# Notebook: a three-helix minibinder against a TfoX/Sxy family protein from Luteimonas

The target is a TfoX/Sxy family protein from Luteimonas, and its binding site poses two chemical problems at once. Its centre is greasy and aromatic: F27 and F28 in a loop, with M39, M42, Y70 and F81 on neighbouring strands. Around that centre sit positive charges: K34 and R75 on strands, K73 and K80 in loops, R113 and R117 on a helix. A binder has to cover the first region without mishandling the second.

The binder is a 91-residue minibinder. Helix 1 and helix 2 supply most of the interface, and helix 3 reaches the target near its end. Every structure here is computed, and so is every binding effect described; nothing has been measured.

Target sequence: MRTNDNEFLRFVFEQLSALPDLSAADFFGGTGIKAGTAMFAMIMDGTLYFATDEASRQEYVAFGSRRFSYRTKSRLVETKFFEVPAEVLDDRERLAEFAKCAIAVVQATSHARTRGRRKQEG

Starting design, the first template: DKAIKQAKKLANSLKDFIDFQADVLFENKDKEDDDLLEDDIEFMRKQFNKLEKQLRKEIKKIDNPEERKRFKKMAKEIKKAFDNVIKELKQ

In silico complex, binder last:
């Protein structure tokens, strides 16, 4: 639903209005949502997902949230991004708490590439 | 000017893609046999190549030769970062 996709993105940003310095960019056929340079959330096919670590993931699982996954030639590849529960999405205070945790996750776990961001190379 | 904006957008998308894919594949690496890893890398490479091609097209549109050179260097560094991720995955 392309019209509803714009409305959903606007709604998500309204629900996250307590957080500063958020932006959106095209990402992988959907929308990535960043705090500064760190992408902590994405909207894929009308569903909002937040990044998780092993500890924060447990609460998402308790809500029955599913992982974002994508298909390759051989299989379904699972990610650390989990569907934000509807009751969390509708509650700005809870959503902000979940979002702050997701931001902390991606800031702490940008381990794969401590490149570039910490060193200036000519 | 418009081409510079688009080239910046595409370069940032490529960086975000590399970071996302690296995070996913390294987290799942010990759960995969070699055949599954090869398919994951093939998917990553196909997607990277599509975005890189678009970036190259936008860089060609940049009128200012110093800016065009700057973006060509940035694209080369992004490719190097991508190649390094592939190398580390095969470790």
């Amino acid at each position: 639903m392309r019209t509803n996709d714009n409305e959903f993105l606007r709604f998500v940003f309204e629900q996250l209005s307590a957080l500063p310095d958020l932006s959106a960019a095209d990402f992988f056929g959907g929308t990535g949502i960043k705090a500064g340079t760190a992408m902590f959330a994405m909207i894929m096919d009308g569903t909002l997902y937040f990044a998780t670590d092993e500890a924060s993931r447990q609460e998402y699982v308790a809500f029955g949230s599913r992982r974002f996954s994508y298909r390759t030639k051989s299989r379904l590849v699972e990610t650390k991004f989990f569907e934000v529960p509807a009751e969390v999405l509708d509650d700005r205070e809870r959503l902000a708490e979940f979002a702050k945790c997701a931001i902390a996750v991606v800031q702490a776990t940008s381990h794969a590439r401590t490149r570039g961001r910490r060193k200036q190379e000519g | 000017d418009k081409a510079i904006k688009q080239a910046k957008k595409l370069a940032n998308s490529l960086k975000d893609f590399i970071d996302f894919q690296a995070d996913v594949l390294f987290e799942n690496k010990d759960k995969e046999d070699d055949d599954l890893l090869e398919d994951d890398i093939e998917f990553m490479r196909k997607q990277f190549n599509k975005l890189e091609k678009q970036l190259r097209k936008e860089i060609k549109k940049i009128d200012n030769p110093e800016e065009r050179k700057r973006f060509k260097k940035m694209a080369k560094e992004i490719k190097k970062a991508f190649d390094n991720v592939i190398k580390e995955l095969k470790q």

## E32D + D39Y + D40E

The short version for E32D + D39Y + D40E: likely much worse binding. The template stays as it is.

In the template, binder E32 (in the loop after helix 1) and D40 (helix 2) both form salt bridges with target R75, while D39 hydrogen-bonds to target S74. D32 keeps its salt bridge. Y39 still touches S74 but loses the hydrogen bond, and E40 bonds to S74 instead of pairing with R75. Binder F43 also loses target F28 and Y70, and V24 loses T79. A plausible reason is that the larger side chains at 39 and 40 disturb a compact polar cluster, though the three edits are not separated.

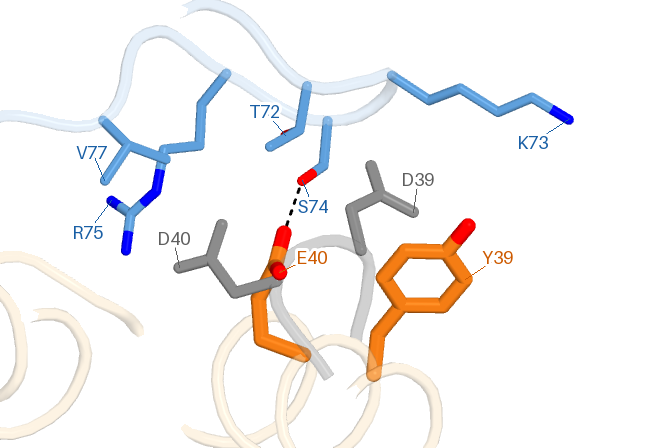
D39Y and D40E on helix 2 of the binder, near target residues T72, K73, S74, R75 and V77; old side chains are gray, new ones orange and target residues blue. These views use one predicted model apiece and draw its polar contacts as dashes; the discussion ignores those that don't recur across predictions.

## E32V + L36E

It is through E32V + L36E that the binder is modified, and its predicted affinity for the target rises by a large margin. This variant becomes the template.

Both positions lie against target R75. E32 gives up its salt bridge, and V32 merely rests on the arginine. On helix 2, L36 is replaced by E36, which also contacts R75, and binder D39 gains contact with target K73. Leucine is a poor partner for a charged arginine, so its removal may help, but the contacts do not show which edit matters more.

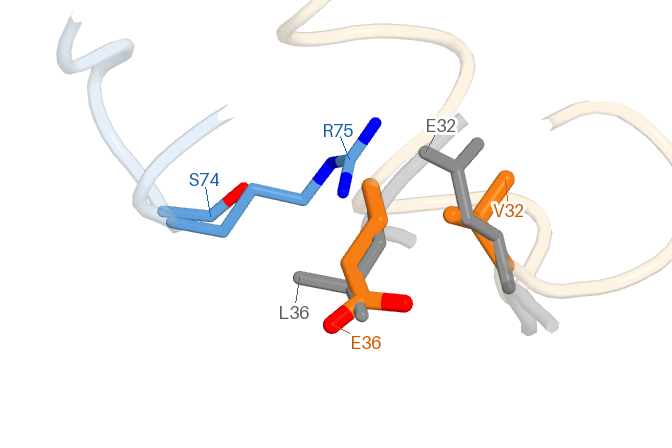
E32V and L36E beside target residues S74 and R75.

## Q21E + A22L + E27K

Q21E + A22L + E27K is likely a serious setback, so the template is kept.

All three edits are on helix 1. E21 retains the hydrogen bond that Q21 makes to target Y70. A22 only grazes target R113, whereas L22 presses against it. Position 27 has no steady target contact before or after. Binder Q47 even gains target F28. One inference is that L22 sets greasy bulk against a charged arginine; K27 also adds positive charge to a binder facing a basic site, and the two effects cannot be told apart.

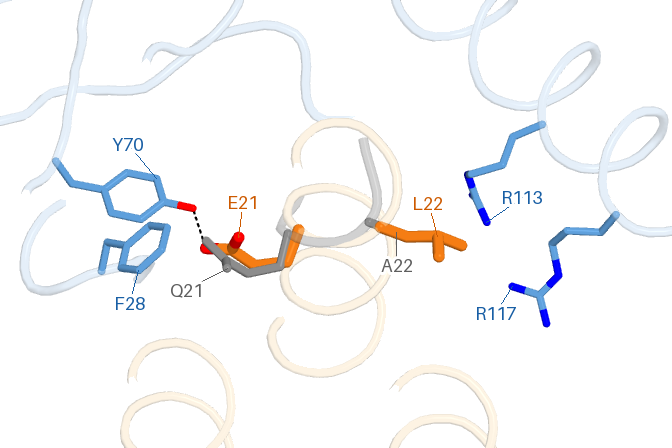
Q21E and A22L on helix 1, with target residues F28, Y70, R113 and R117.

## N28A + E36S + E88D

Curator note — with N28A + E36S + E88D in place, the binder plausibly binds the target about the same. The template does not change.

N28, at the end of helix 1, has only light contact with target R75, V77 and E78; A28 keeps a trace of R75. On helix 2, E36 lies against R75, while S36 just brushes R75 and S74. On helix 3, D88 preserves the salt bridge of E88 with target R117. The likely reading is that the acid at 88 still does its job and that the contacts trimmed at 28 and 36 are worth little.

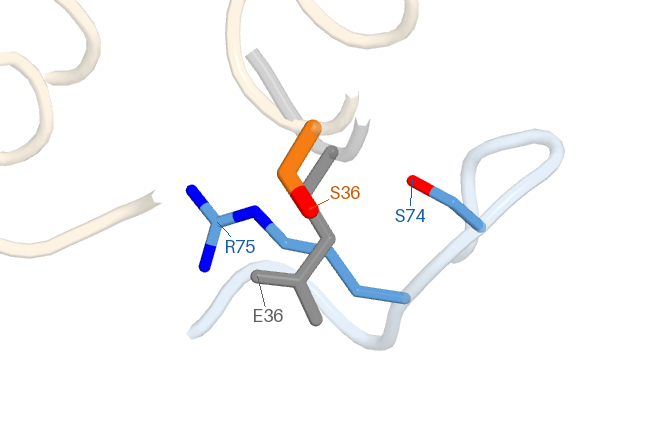
E36S on helix 2, with target residues S74 and R75.

## F20T + E36D + Q47K

Due to F20T + E36D + Q47K, the predicted interaction is severely undermined. The template remains in place.

F20, on helix 1, reaches into the greasy centre of the site and touches target F27, M42, Y70, T79 and F81. E36 contacts R75, and Q47 on helix 2 lightly meets F28. The model gives no trustworthy placement for this variant, so its new contacts cannot be read. Threonine is much smaller and more polar than phenylalanine and probably cannot fill the same space, though the other two edits share the result.

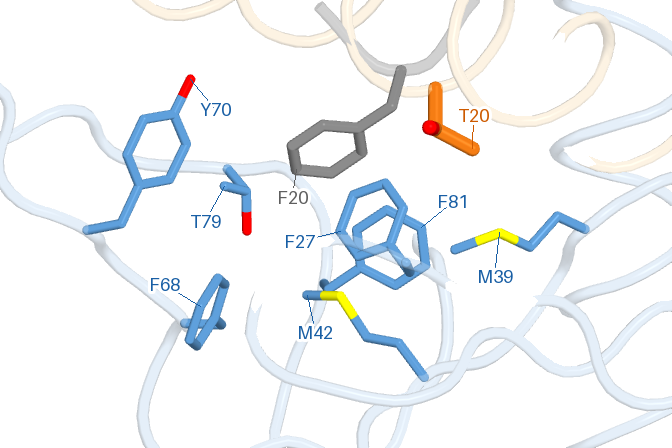
F20T on helix 1, with target residues F27, M39, M42, F68, Y70, T79 and F81.

## F20V + Q21D

Carrying F20V + Q21D, the binder is probably a far weaker binder than the template, which stands.

V20 keeps target F27 and picks up M39, but it loses M42, Y70, T79 and F81. Next to it, D21 no longer makes the hydrogen bond of Q21 to Y70. Binder Q47 gains F28. Valine is greasy but small and not aromatic, so a loss of filled volume is a reasonable inference; the shorter side chain at 21 may add to it.

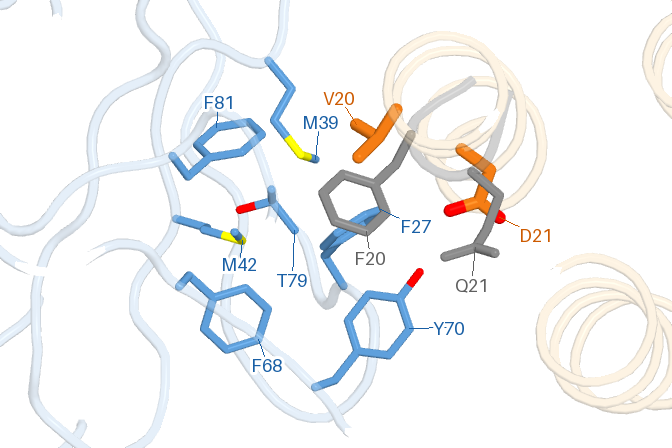
F20V and Q21D on helix 1, with target residues F27, M39, M42, F68, Y70, T79 and F81.

## K9Q + N12T + D16M

The short version for K9Q + N12T + D16M: likely better binding, by a clear margin. This variant becomes the new template.

The edits run along helix 1. Position 9 has no steady target contact either way. N12 has none, but T12 touches target A25. D16 contacts F27 and forms a salt bridge with K34; M16 gives up that charge pair and lies across F27, G32, K34 and M39. Binder F17 also gains F27, and F20 gains M39. The long, greasy methionine probably suits this surface better than a short acid, although the three edits arrive together.

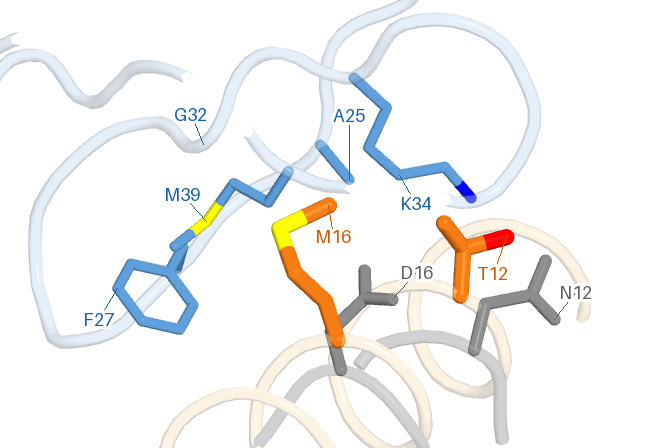
N12T and D16M on helix 1, with target residues A25, F27, G32, K34 and M39.

## D35K + E36A + E77D

It is through D35K + E36A + E77D that the binder is modified, and its predicted affinity for the target holds steady. The template is retained.

D35 has no steady target contact, and K35 only grazes S74. E36 rests on target R75; A36 leaves light contact with R75 and S74. Position 77, on helix 3, is away from the interface in both versions. The small change in contacts fits the flat result.

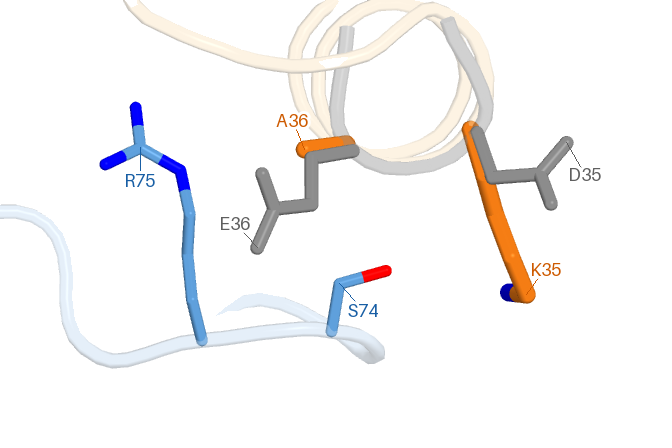
D35K and E36A on helix 2, with target residues S74 and R75.

## F26A + M44A

F26A + M44A is likely a wash, and the template carries on.

F26 on helix 1 and M44 on helix 2 are large greasy residues, but neither has steady contact with the target, and neither alanine gains any. Trimming them therefore leaves the interface intact, which is the simplest explanation.

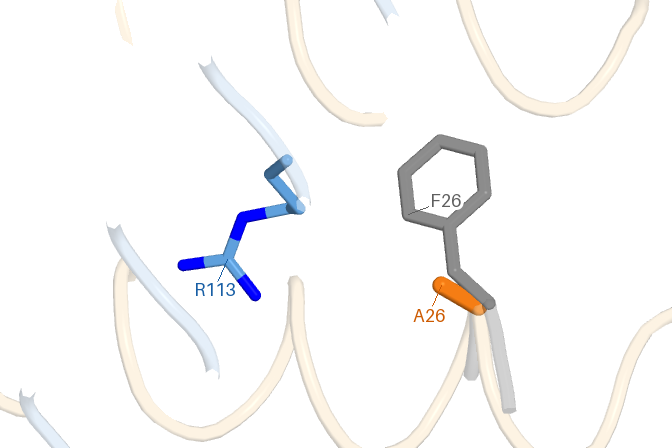
F26A on helix 1, with target residue R113.

## E36A + Q54K

Curator note — with E36A + Q54K in place, the binder plausibly binds the target about as well as before. The template is unchanged.

A36 again keeps only light contact with target R75 and S74, and binder V32 loses its contact with R75. Position 54, further along helix 2, does not steadily touch the target as glutamine or lysine. Contacts of E36 and V32 with R75 appear to contribute little here, perhaps because D40 still pairs with that arginine.

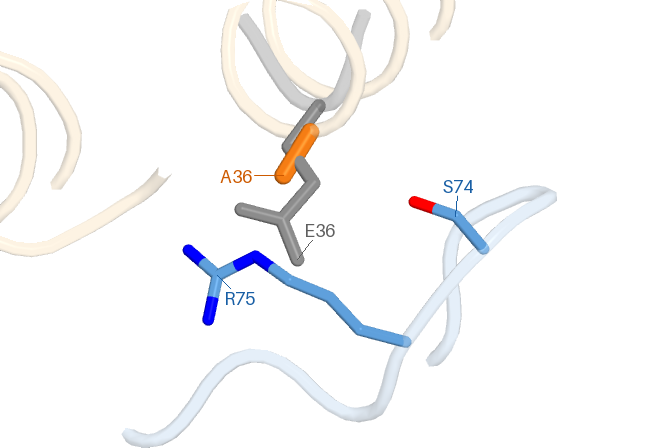
E36A on helix 2, with target residues S74 and R75.

## F17H + F26V

Due to F17H + F26V, the predicted interaction is undermined, plainly though not drastically. The template holds.

F17 on helix 1 covers target F27 and F28, and H17 touches the same two. Binder F20 even gains F28, and position 26 remains without steady target contact. The contact list alone does not explain the loss. Histidine is more polar than phenylalanine, so it may be a poorer neighbour for two phenylalanines, but F26V is not ruled out.

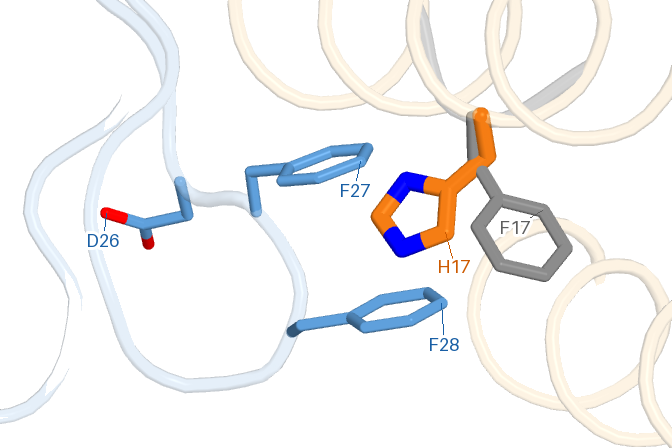
F17H on helix 1, with target residues D26, F27 and F28.

## T12Y + M16Q + F17L

Carrying T12Y + M16Q + F17L, the binder is probably a much weaker binder than the template, which is kept.

Y12 leaves target A25 for K34. Q16 keeps F27, K34 and M39 but loses G32. L17 keeps F28 and loses F27. Each edit alters part of the same stretch of helix 1, and two of them replace a greasy or aromatic side chain with one less suited to a greasy surface. That is a likely cause, shared among the three.

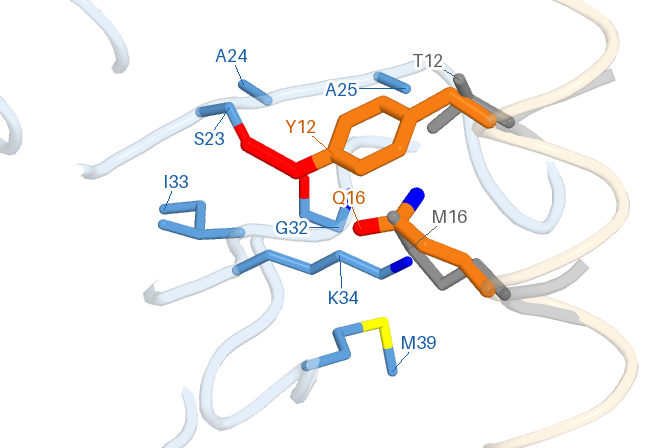
T12Y and M16Q on helix 1, with target residues S23, A24, A25, G32, I33, K34 and M39.

## S13Y + F26E

The short version for S13Y + F26E: likely far worse binding. The template stays.

The side chain of S13 hydrogen-bonds to the backbone of target D26. Y13 touches D26, F27 and F28 and bonds to the backbone of F28 instead. Yet T12 loses A25, F17 loses F27, and D39 loses K73. Tyrosine is far larger than serine, so crowding may shift its neighbours; E26, without steady target contact, cannot be cleared of blame.

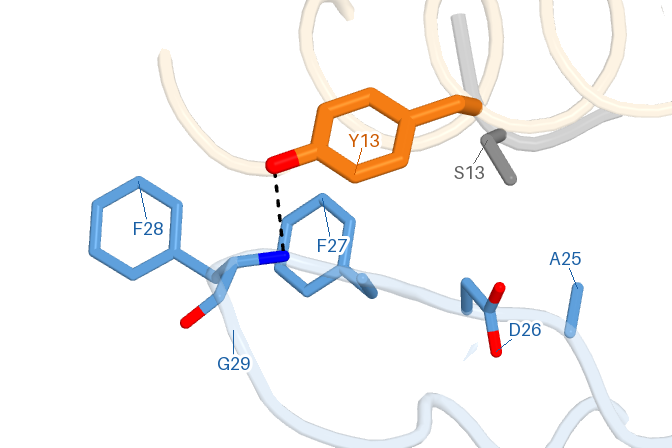
S13Y on helix 1, with target residues A25, D26, F27, F28 and G29.

## D23Y + D40G + E88M

It is through D23Y + D40G + E88M that the binder is modified, and its predicted affinity for the target falls steeply. The template is not replaced.

In the template, D23 on helix 1 forms salt bridges with target K80 and R113, D40 pairs with R75, and E88 pairs with R117. The variant has no reliable modelled placement, so nothing can be said of its new contacts. Three acids facing basic residues disappear at once, and that lost charge pairing is the likely reason, without a ranking among them.

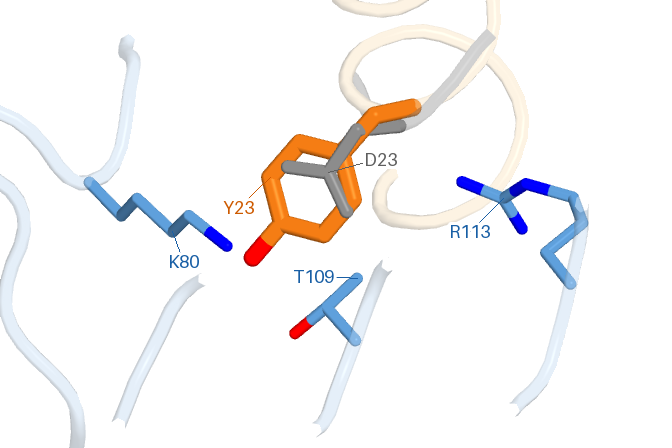
D23Y, with the variant laid onto the earlier design's pose, near target residues K80, T109 and R113.

## D39E + F43M

D39E + F43M is likely a major setback, and the template remains.

E39 keeps its hydrogen bond to target S74 and its contact with K73. F43, on helix 2, covers F28, Y70 and T72, while M43 touches only T72. F17 loses F27, though F20 gains F28. Losing an aromatic ring beside F28 and Y70 is the likelier cause, but D39E is not tested apart from it.

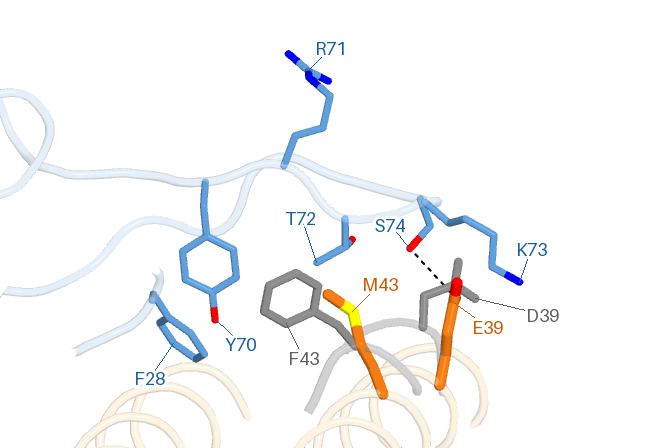
D39E and F43M on helix 2, with target residues F28, Y70, R71, T72, K73 and S74.

## M16I + F43L

Curator note — with M16I + F43L in place, the binder plausibly binds the target much worse. The template is kept.

I16 still meets target F27, K34 and M39 but loses G32. L43 holds on to Y70 and loses F28 and T72, while Q47 gains F28. Both replacements are greasy, so greasiness alone seems insufficient; size and shape probably count too. Which position costs more is unresolved.

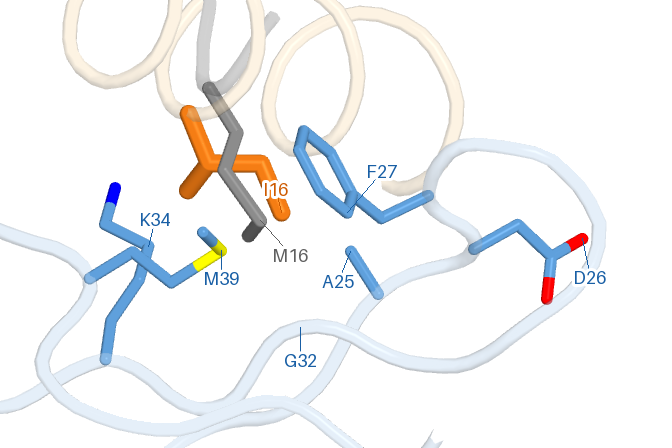
M16I on helix 1, with target residues A25, D26, F27, G32, K34 and M39.

## F20L + E36I + D40N

Due to F20L + E36I + D40N, the predicted interaction is badly undermined. The template stands.

F20 touches target F27, M39, M42, Y70, T79 and F81; E36 lies on R75, and D40 pairs with R75. No dependable placement is modelled for the variant. Leucine lacks the aromatic ring, and asparagine lacks the charge for a salt bridge, so either edit could contribute.

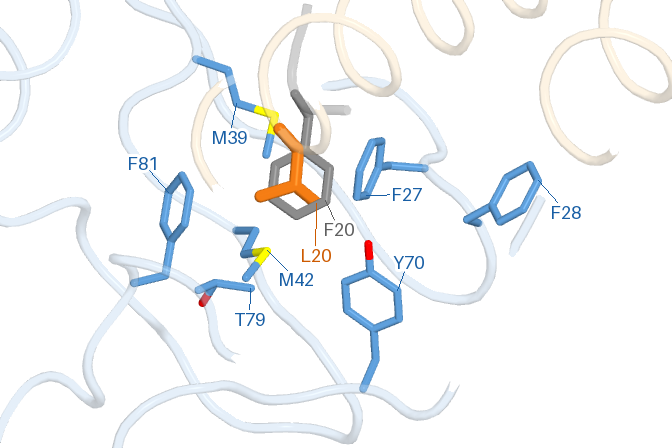
F20L on helix 1, with target residues F27, F28, M39, M42, Y70, T79 and F81.

## The design that stands

The best design overall is the K9Q + N12T + D16M variant, which also carries E32V + L36E. It is predicted to bind far better than the starting design, and its modelled interface is confident.

Final sequence: DKAIKQAKQLATSLKMFIDFQADVLFENKDKVDDDELEDDIEFMRKQFNKLEKQLRKEIKKIDNPEERKRFKKMAKEIKKAFDNVIKELKQ

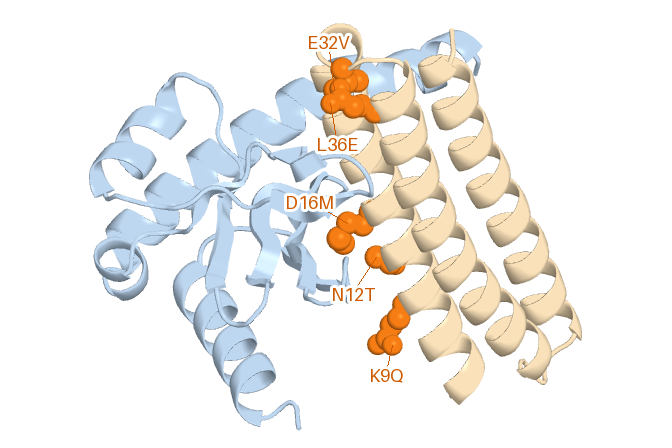
The whole final complex, with the target in pale blue, the binder in pale orange and the side chains that differ from the start as orange spheres.

## What this target wants from a binder

The predictions favor an aromatic core. Position 20 makes the strongest case for phenylalanine: threonine, valine and leucine each come with a large predicted loss, though always alongside other edits. Phenylalanine is also favored at 17 and 43, with the same caution. At 16, methionine is the best choice seen; aspartate, glutamine and isoleucine all appear in weaker variants.

Around that core, the predictions favor small or acidic side chains: serine at 13 for target D26, aspartate at 23 for K80 and R113, aspartate at 39 for S74 and K73, and aspartate at 40 for R75. An acid at 88 suits R117, and aspartate serves there as well as glutamate. Position 36 is forgiving, since glutamate, serine and alanine rank alike.

What to avoid, on these predictions, is shrinking the aromatic core, stripping acids that face basic residues, or crowding positions 12, 13 and 22 with bulk. Most of these warnings rest on combined edits, so single changes at 17, 23, 40 and 43 would teach the most.